# A nanobody against a Leptospira WGR domain

How does a binder grip a surface crowded with lysines? Each offers a positive charge on a flexible, greasy stalk, inviting both salt bridges and packing. Our target, a WGR domain protein from Leptospira, presents many, on a helix and on neighboring strands dotted with aromatic residues.

Target: MKHYLTFQDDKSDKFWQIEVSENSFTVTYGKTGTSGQTQIKTFDDKEICLKEAKKLLSEKLKKGYVETDPPISSTSSDSSKKKTQLPQKLLFLKQNQK

Starting nanobody: QVQLVESGGGLVQAGGSLRLSCAASGRTIDDDTIGWFRQAPGKERDIVAAISGSGSYTYYADSVKGRFTISRDNAKNTVYLQMNSLKPEDTAVYYCNAENDDGYGSSGYDSWGQGTQVTVSS

A model of the two together, with the target as the first chain:
């Protein structure tokens, strides 16, 4: 389970990310464009961890965060990993410009 | 650095109204998203309403839509929850928090304040 959310209005521009790994979840958050802060929470079992992570996600969505793609270059096209060159590369080219 | 104090709770008959206040001190909260949460005995804490810093975004849980109204008065550094048409199932301790950009909100990682008790009798 991994989700990246943003919230932006005339006073805020921030991100929030959650990732579940076994019985722990990691939250990363801060101003958009920064590395932010990271917090990890560990639970006695993975079902409780997943439930709590879904609860946090739901609360962030209710606070007006929207799910977006993270601002990274890791995206290959689909589930595969190999063919990356052609079609929909506009966004990709933009992010590799550095 | 910010301190949030909930007030305005009490005992009220079903169908009645209460207005809760979330007063901030230590810094201004006019840029913060503020949420109202409630926790009934034996239940998990749930978000019931939220308002963005600008007031451009509001959220209400389905169970309170049409009955509760969140608002903010930035001149008083305070957020309000107007609760109308109260029902016994609205009985809970009500908490506010400022959603900062730094954390969990209602995750339970940070301690919550005392809250304000709302009791709705039939």
């Amino acid at each position: 389970m991994k989700h990246y959310l943003t919230f932006q209005d005339d006073k805020s521009d921030k991100f929030w990310q959650i990732e579940v790994s076994e019985n722990s979840f990691t939250v990363t958050y801060g101003k958009t464009g920064t590395s932010g802060q990271t917090q990890i929470k560990t639970f006695d079992d993975k079902e409780i961890c997943l439930k709590e992570a879904k609860k946090l996600l739901s609360e962030k969505l209710k606070k007006g965060y929207v799910e977006t793609d993270p601002p990274i270059s890791s995206t290959s096209s689909d589930s595969s990993k190999k063919k990356t060159q052609l079609p929909q590369k506009l966004l990709f080219l933009k992010q590799n410009q550095k | 650095q910010v301190q949030l104090v909930e007030s305005g709770g009490g005992l009220v008959q079903a169908g009645g109204s209460l207005r809760l206040s979330c007063a901030a001190s230590g810094r201004t909260i006019d840029d913060d998203t503020i949420g109202w949460f409630r926790q009934a005995p034996g239940k998990e804490r749930d978000i019931v309403a939220a308002i963005s810093g600008s007031g451009s975004y509001t959220y209400y849980a389905d169970s309170v839509k049409g009955r509760f109204t969140i608002s903010r008065d930035n001149a008083k550094n305070t957020v309000y929850l107007q609760m109308n048409s109260l029902k016994p199932e609205d009985t809970a301790v009500y908490y506010c928090n400022a959603e900062n950009d730094d954390g969990y909100g209602s995750s339970g990682y940070d301690s919550w304040g005392q809250g304000t008790q709302v009791t709705v009798s039939s």

Numbering runs sequentially along each chain, not by an antibody scheme. All structures and outcomes here come from computation, not measurement. Each variant is built on, and compared with, the best so far: the working design.

## Y59H and G103F

The binder's Tyr59, in CDR2, rests against target Lys62, while the backbone of Gly103, in CDR3, hydrogen-bonds to target Lys60. Do Y59H and G103F weaken the interaction?

Result: Yes, the predicted interaction weakens. No reliable pose emerges. Histidine offers less packing surface and phenylalanine may crowd the loop, but we cannot separate their effects.

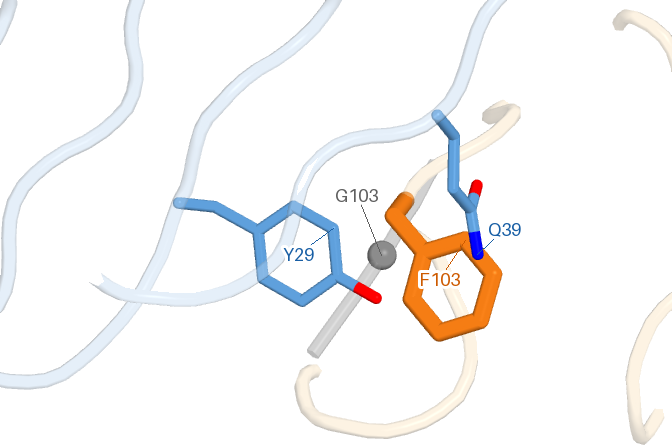
G103F near target Tyr29 and Gln39, with the old side chain gray, the new one orange and target residues blue. These views use one predicted model apiece and draw its polar contacts as dashes; the text counts only contacts that most of the models share.

## Y109M

Tyr109, in CDR3, only grazes target Lys41. Does Y109M make a stronger or weaker binder?

Result: Neither; predicted binding is comparable. Methionine lies against target Gln39, and binder Asn97 gains a hydrogen bond to target Lys63. The ring seems dispensable, but we keep the working design.

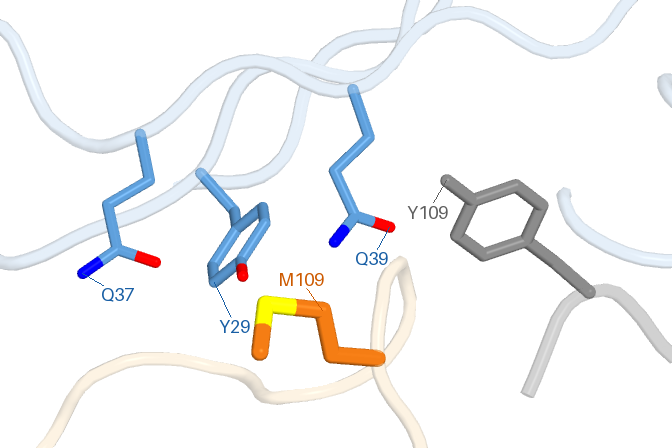
Y109M with target Tyr29, Gln37 and Gln39.

## G108D

Gly108, in CDR3, has no lasting contact with the target. Does G108D help or hurt?

Result: It helps predicted binding, and is carried forward. Aspartate merely brushes target Lys41, so contacts explain little. A negative charge may simply suit these positive surroundings.

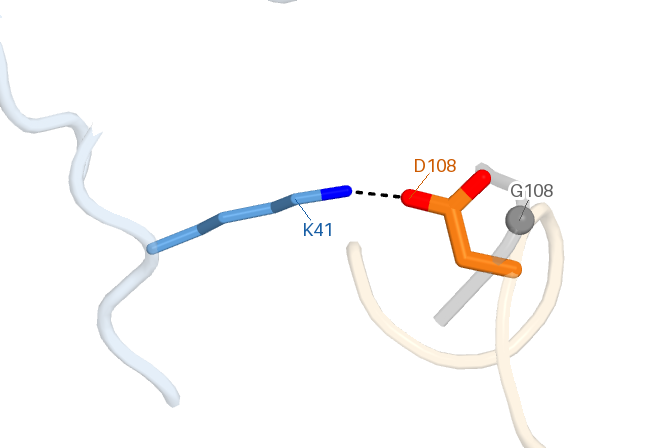
G108D with target Lys41.

## Y59F and E99F

Tyr59 leans on target Lys62. Glu99, in CDR3, forms salt bridges with target Lys60 and Lys63 and hydrogen-bonds to target Tyr65. Would Y59F with E99F disrupt binding?

Result: Yes, predicted binding is severely disrupted. No pose is trustworthy. Losing the charge that pairs with two lysines seems costlier than losing a hydroxyl, though this variant cannot establish that.

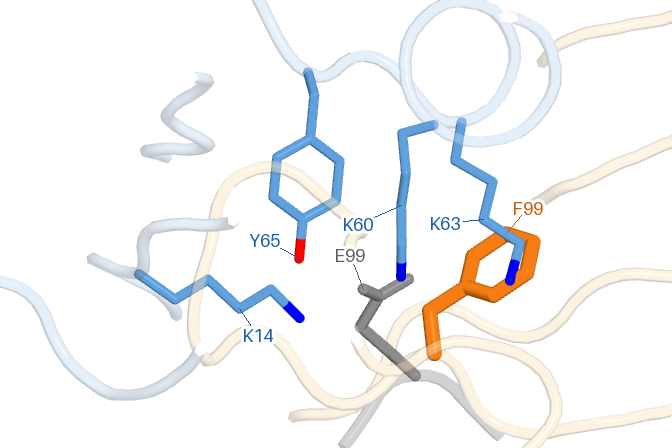
E99F on the earlier pose, with target Lys14, Lys60, Lys63 and Tyr65.

## Y104L

Tyr104, in CDR3, makes glancing contact with target Gln39. Would you expect Y104L to loosen the binder's hold?

Result: No, the modelled hold is about the same, and we keep tyrosine. The pose shifts, and leucine nestles against target Phe25, Val27 and Gln39. Binder Thr33, Ser52 and Tyr57 gain contacts while Asp30 loses one, apparently without net benefit.

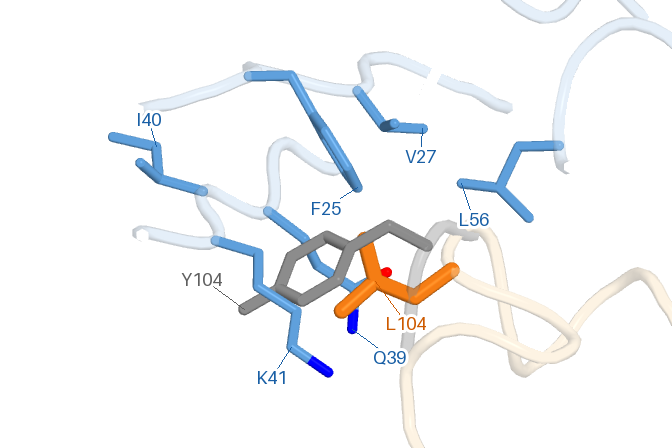
Y104L with target Phe25, Val27, Gln39 and Leu56.

## E99Y

Glu99 still pairs with target Lys60 and Lys63 and bonds to Tyr65. Does E99Y alone weaken the interaction?

Result: Yes, the predicted interaction weakens greatly. No dependable pose remains. Tyrosine can hydrogen-bond but, like phenylalanine, is bulky and uncharged, suggesting that this position needs its carboxylate.

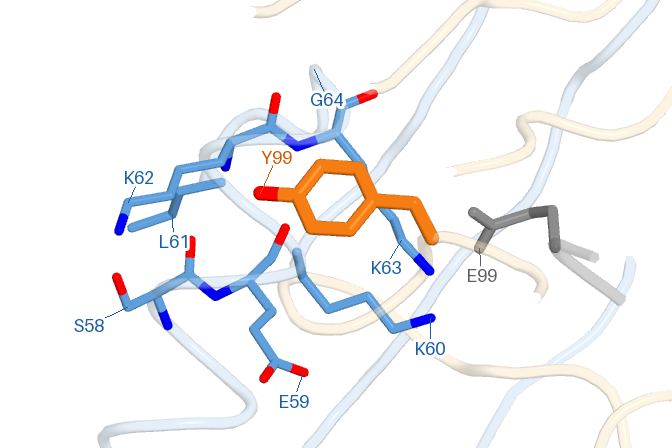
E99Y on the earlier pose, with target Glu59, Lys60 and Lys63.

## Y57L

Tyr57, in CDR2, lies across target Lys62, Lys63 and Gly64, and hydrogen-bonds to the Lys62 backbone. Is the binder stronger or weaker with Y57L?

Result: Much weaker, by prediction. The complex has no convincing pose. Leucine stays hydrophobic but lacks the flat ring and hydroxyl that probably secure this helix end.

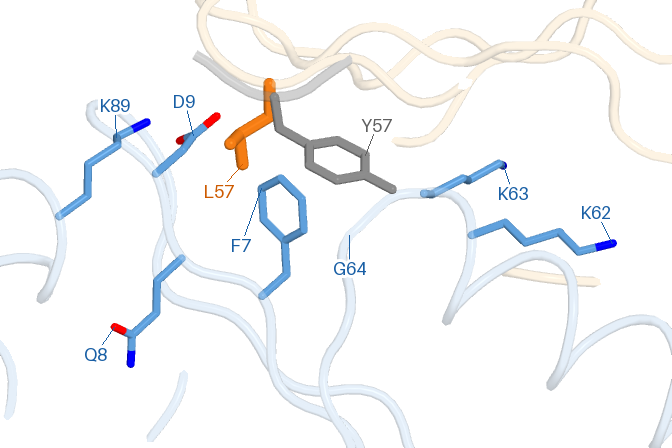
Y57L with target Phe7, Lys62, Lys63 and Gly64.

## Y104P

Tyr104 just reaches target Gln39. Does Y104P help or hurt?

Result: It hurts predicted binding. In a shifted pose, proline meets target Tyr29, but binder Asp31 leaves target Lys11 and Glu99 loses its bond to target Tyr65. Since leucine is tolerated, proline's constrained backbone is the likely trouble.

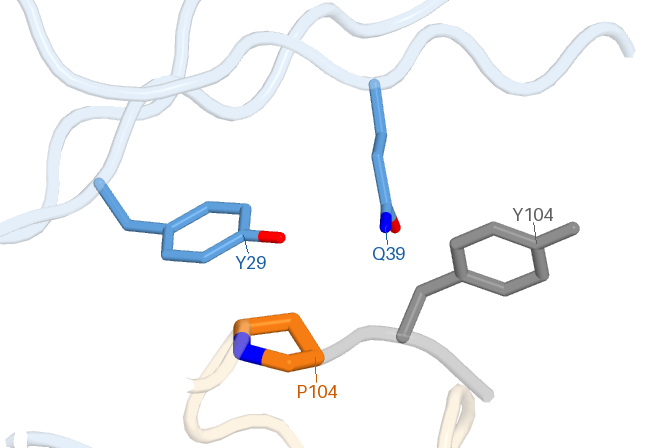
Y104P with target Tyr29 and Gln39.

## G53Q

Gly53, in CDR2, lightly touches target Asp9 and Lys11. Would G53Q disrupt binding?

Result: Yes, modelled binding suffers. Glutamine presses against target Lys11 and hydrogen-bonds to Ser12, but binder Asp31 loses its packing on Lys11. A side chain here may displace more than it contributes.

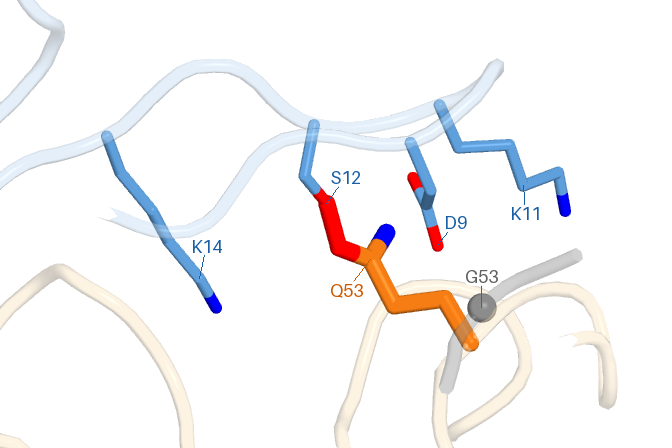
G53Q with target Asp9, Lys11, Ser12 and Lys14.

## G53P and Y59H

Gly53 skims target Asp9 and Lys11, and Tyr59 rests on target Lys62. Would you expect G53P with Y59H to loosen the hold?

Result: Yes, the predicted hold loosens sharply. No credible pose is found. Proline may distort a turn that favors glycine, but Y59H appears in an earlier setback too and could share the blame.

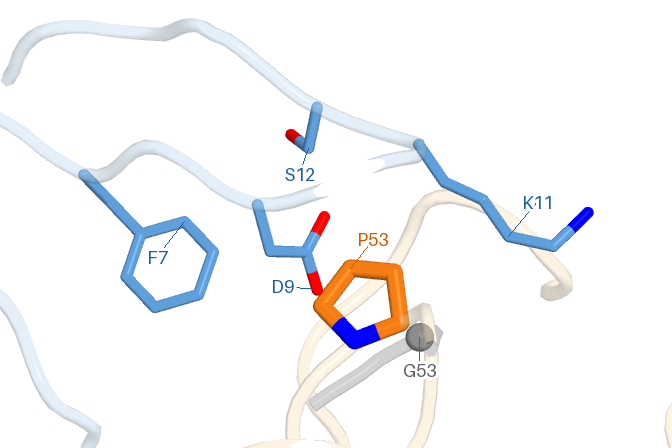
G53P with target Phe7, Asp9, Lys11 and Ser12.

## N100D and D102S

In the working design, neither Asn100 nor Asp102 of CDR3 contacts the target steadily. Do N100D and D102S weaken the interaction?

Result: No, the predicted interaction tightens, and both are carried forward. Asp100 makes a backbone hydrogen bond to target Lys14. Ser102 bonds backbone to backbone with target Gly30 and rests against target Lys31, while binder Asp30 loses its bond to target Lys11. Together the replacements may seat the loop better.

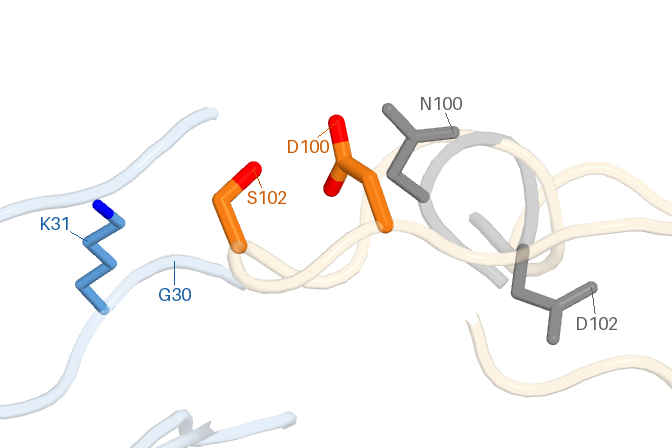
N100D and D102S with target Gly30 and Lys31.

## S106P and D108G

In CDR3, Ser106 hydrogen-bonds to target Lys63, and Asp108 grazes target Gln39. Do S106P and D108G make a stronger or weaker binder?

Result: Far weaker, as modelled. Proline settles against target Val27 and Gln39, and glycine makes no steady contact. Binder Phe37 and Glu99 gain packing, but Asp100, Asp101 and Ser102 lose polar bonds. Stiffening the loop, undoing the helpful aspartate, or both may be responsible.

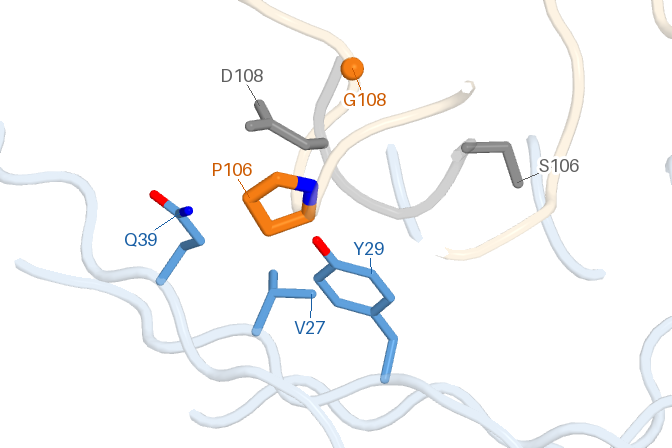
S106P and D108G with target Val27, Tyr29 and Gln39.

## Y57D and Y109V

Tyr57 covers target Lys62 through Gly64, and Tyr109 now hydrogen-bonds to target Glu52. Does Y57D with Y109V help or hurt?

Result: It hurts predicted binding badly. The pose becomes uncertain. Given the leucine variant, losing Tyr57 is the likelier cause, with nearby lysines apparently unable to make an acid worthwhile, though valine's share is unknown.

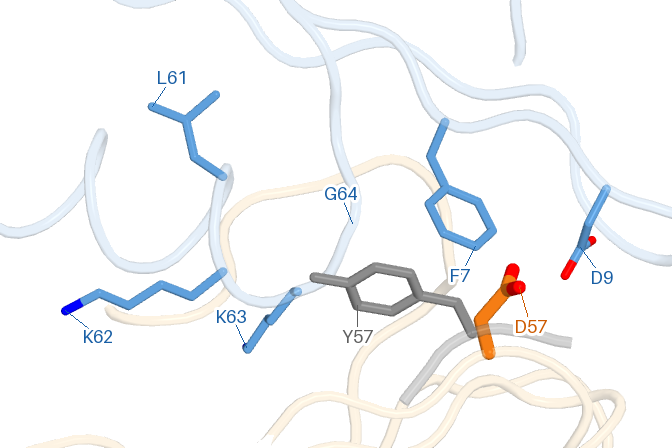
Y57D on the earlier pose, with target Lys62, Lys63 and Gly64.

## D100E and D108Y

Asp100 makes a backbone hydrogen bond to target Lys14, and Asp108 brushes target Gln39. Would D100E with D108Y disrupt binding?

Result: Yes, predicted binding falls steeply. The pose moves: Glu100 forms a salt bridge with target Lys14, and Tyr108 lies against target Phe25 and Leu56. However, binder Glu99 loses its own bridge to Lys14, and Asp101 and Ser102 lose bonds to target Lys31 and Gly30. Either larger side chain may unseat the loop.

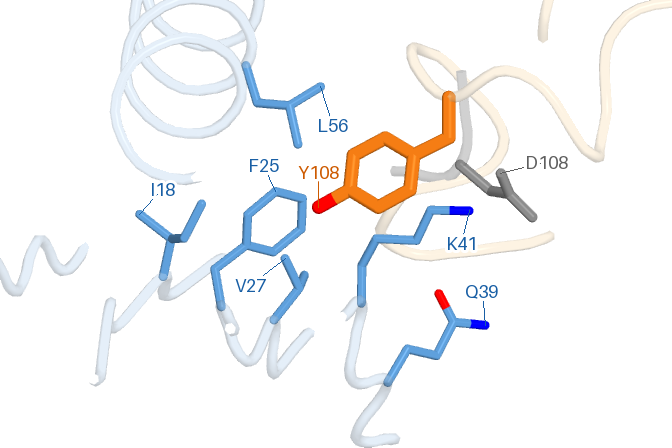
D108Y with target Phe25, Val27, Lys41 and Leu56.

## Y109G

Tyr109 hydrogen-bonds to target Glu52. Would you expect Y109G to loosen the hold?

Result: No, the predicted hold tightens, and glycine is carried forward. It scarcely touches target Val27 and Tyr29, but the pose shifts. Binder Phe37 and Asn97 engage target Lys63, and Arg45 pairs with target Glu59, while Asp31 and Glu99 each lose a salt bridge and Ile47 loses some packing. Glycine may give the loop room that methionine does not.

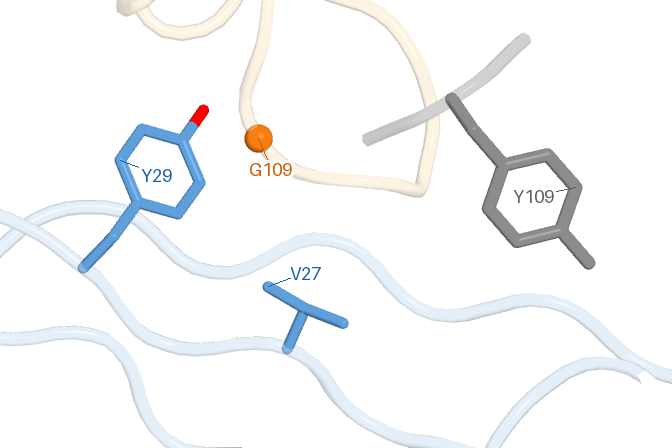
Y109G with target Val27 and Tyr29.

## D31R and Y104L

Asp31, in CDR1, now only skims target Lys11, Ser12 and Lys14, and Tyr104 grazes target Gln39. Do D31R and Y104L weaken the interaction?

Result: No, the predicted interaction tightens, and both are kept. Arginine lies along target Lys11 and hydrogen-bonds to its backbone, leucine hardly touches Gln39, and binder Thr33 gains a backbone hydrogen bond to target Lys63. Arginine's reach may matter most, but Y104L was tested alone only in an earlier design, so credit stays shared.

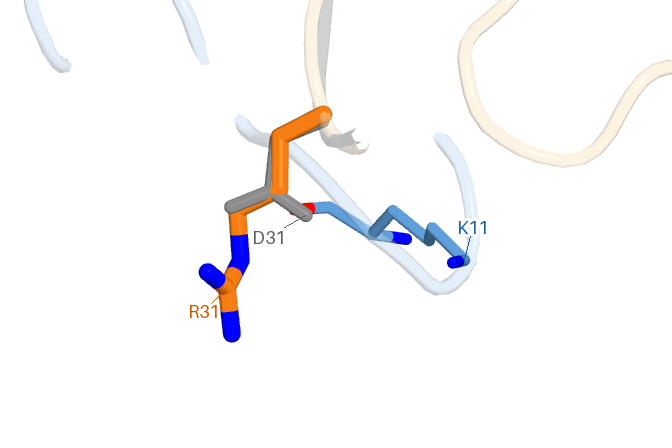
D31R with target Lys11.

## What this target wants

The best design carries D31R, N100D, D102S, Y104L, G108D and Y109G. It is predicted to bind far better than the starting nanobody, with a confidently modelled interface.

Final nanobody: QVQLVESGGGLVQAGGSLRLSCAASGRTIDRDTIGWFRQAPGKERDIVAAISGSGSYTYYADSVKGRFTISRDNAKNTVYLQMNSLKPEDTAVYYCNAEDDSGLGSSDGDSWGQGTQVTVSS

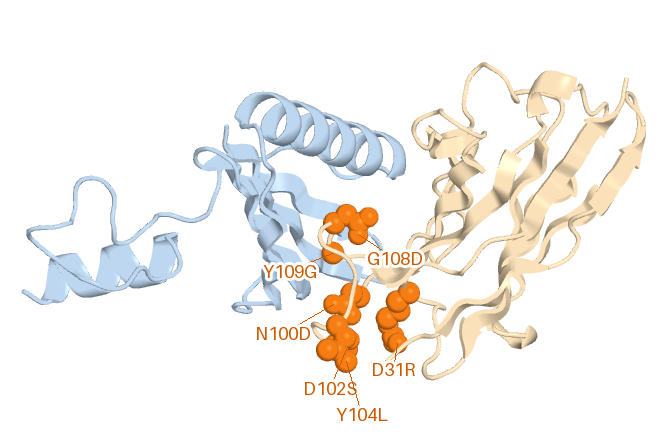
The whole final complex, target pale blue and binder pale orange, with side chains that differ from the start as orange spheres.

The predictions favor tyrosine at binder position 57, covering target Lys62 through Gly64, and glutamate at 99, which ends up paired with target Lys14. Asp110 bridges target Lys60 and Lys63. Framework Phe37, Glu44, Arg45 and Ile47 add packing and salt bridges along the helix, though none is varied here. Tyr59 also rests there, but is never replaced alone.

Against the strands, the predictions favor a CDR3 with small side chains: aspartate at 108, glycine at 109, and Asp100 with Ser102. In CDR1, arginine suits position 31 alongside Leu104, so lysines do not always call for acids.

They disfavor aromatics at 99, losing the ring at 57, replacing Gly53, and proline in these loops, although only Y104P tests proline alone. New packing is a poor bargain when it costs the loop's existing polar bonds.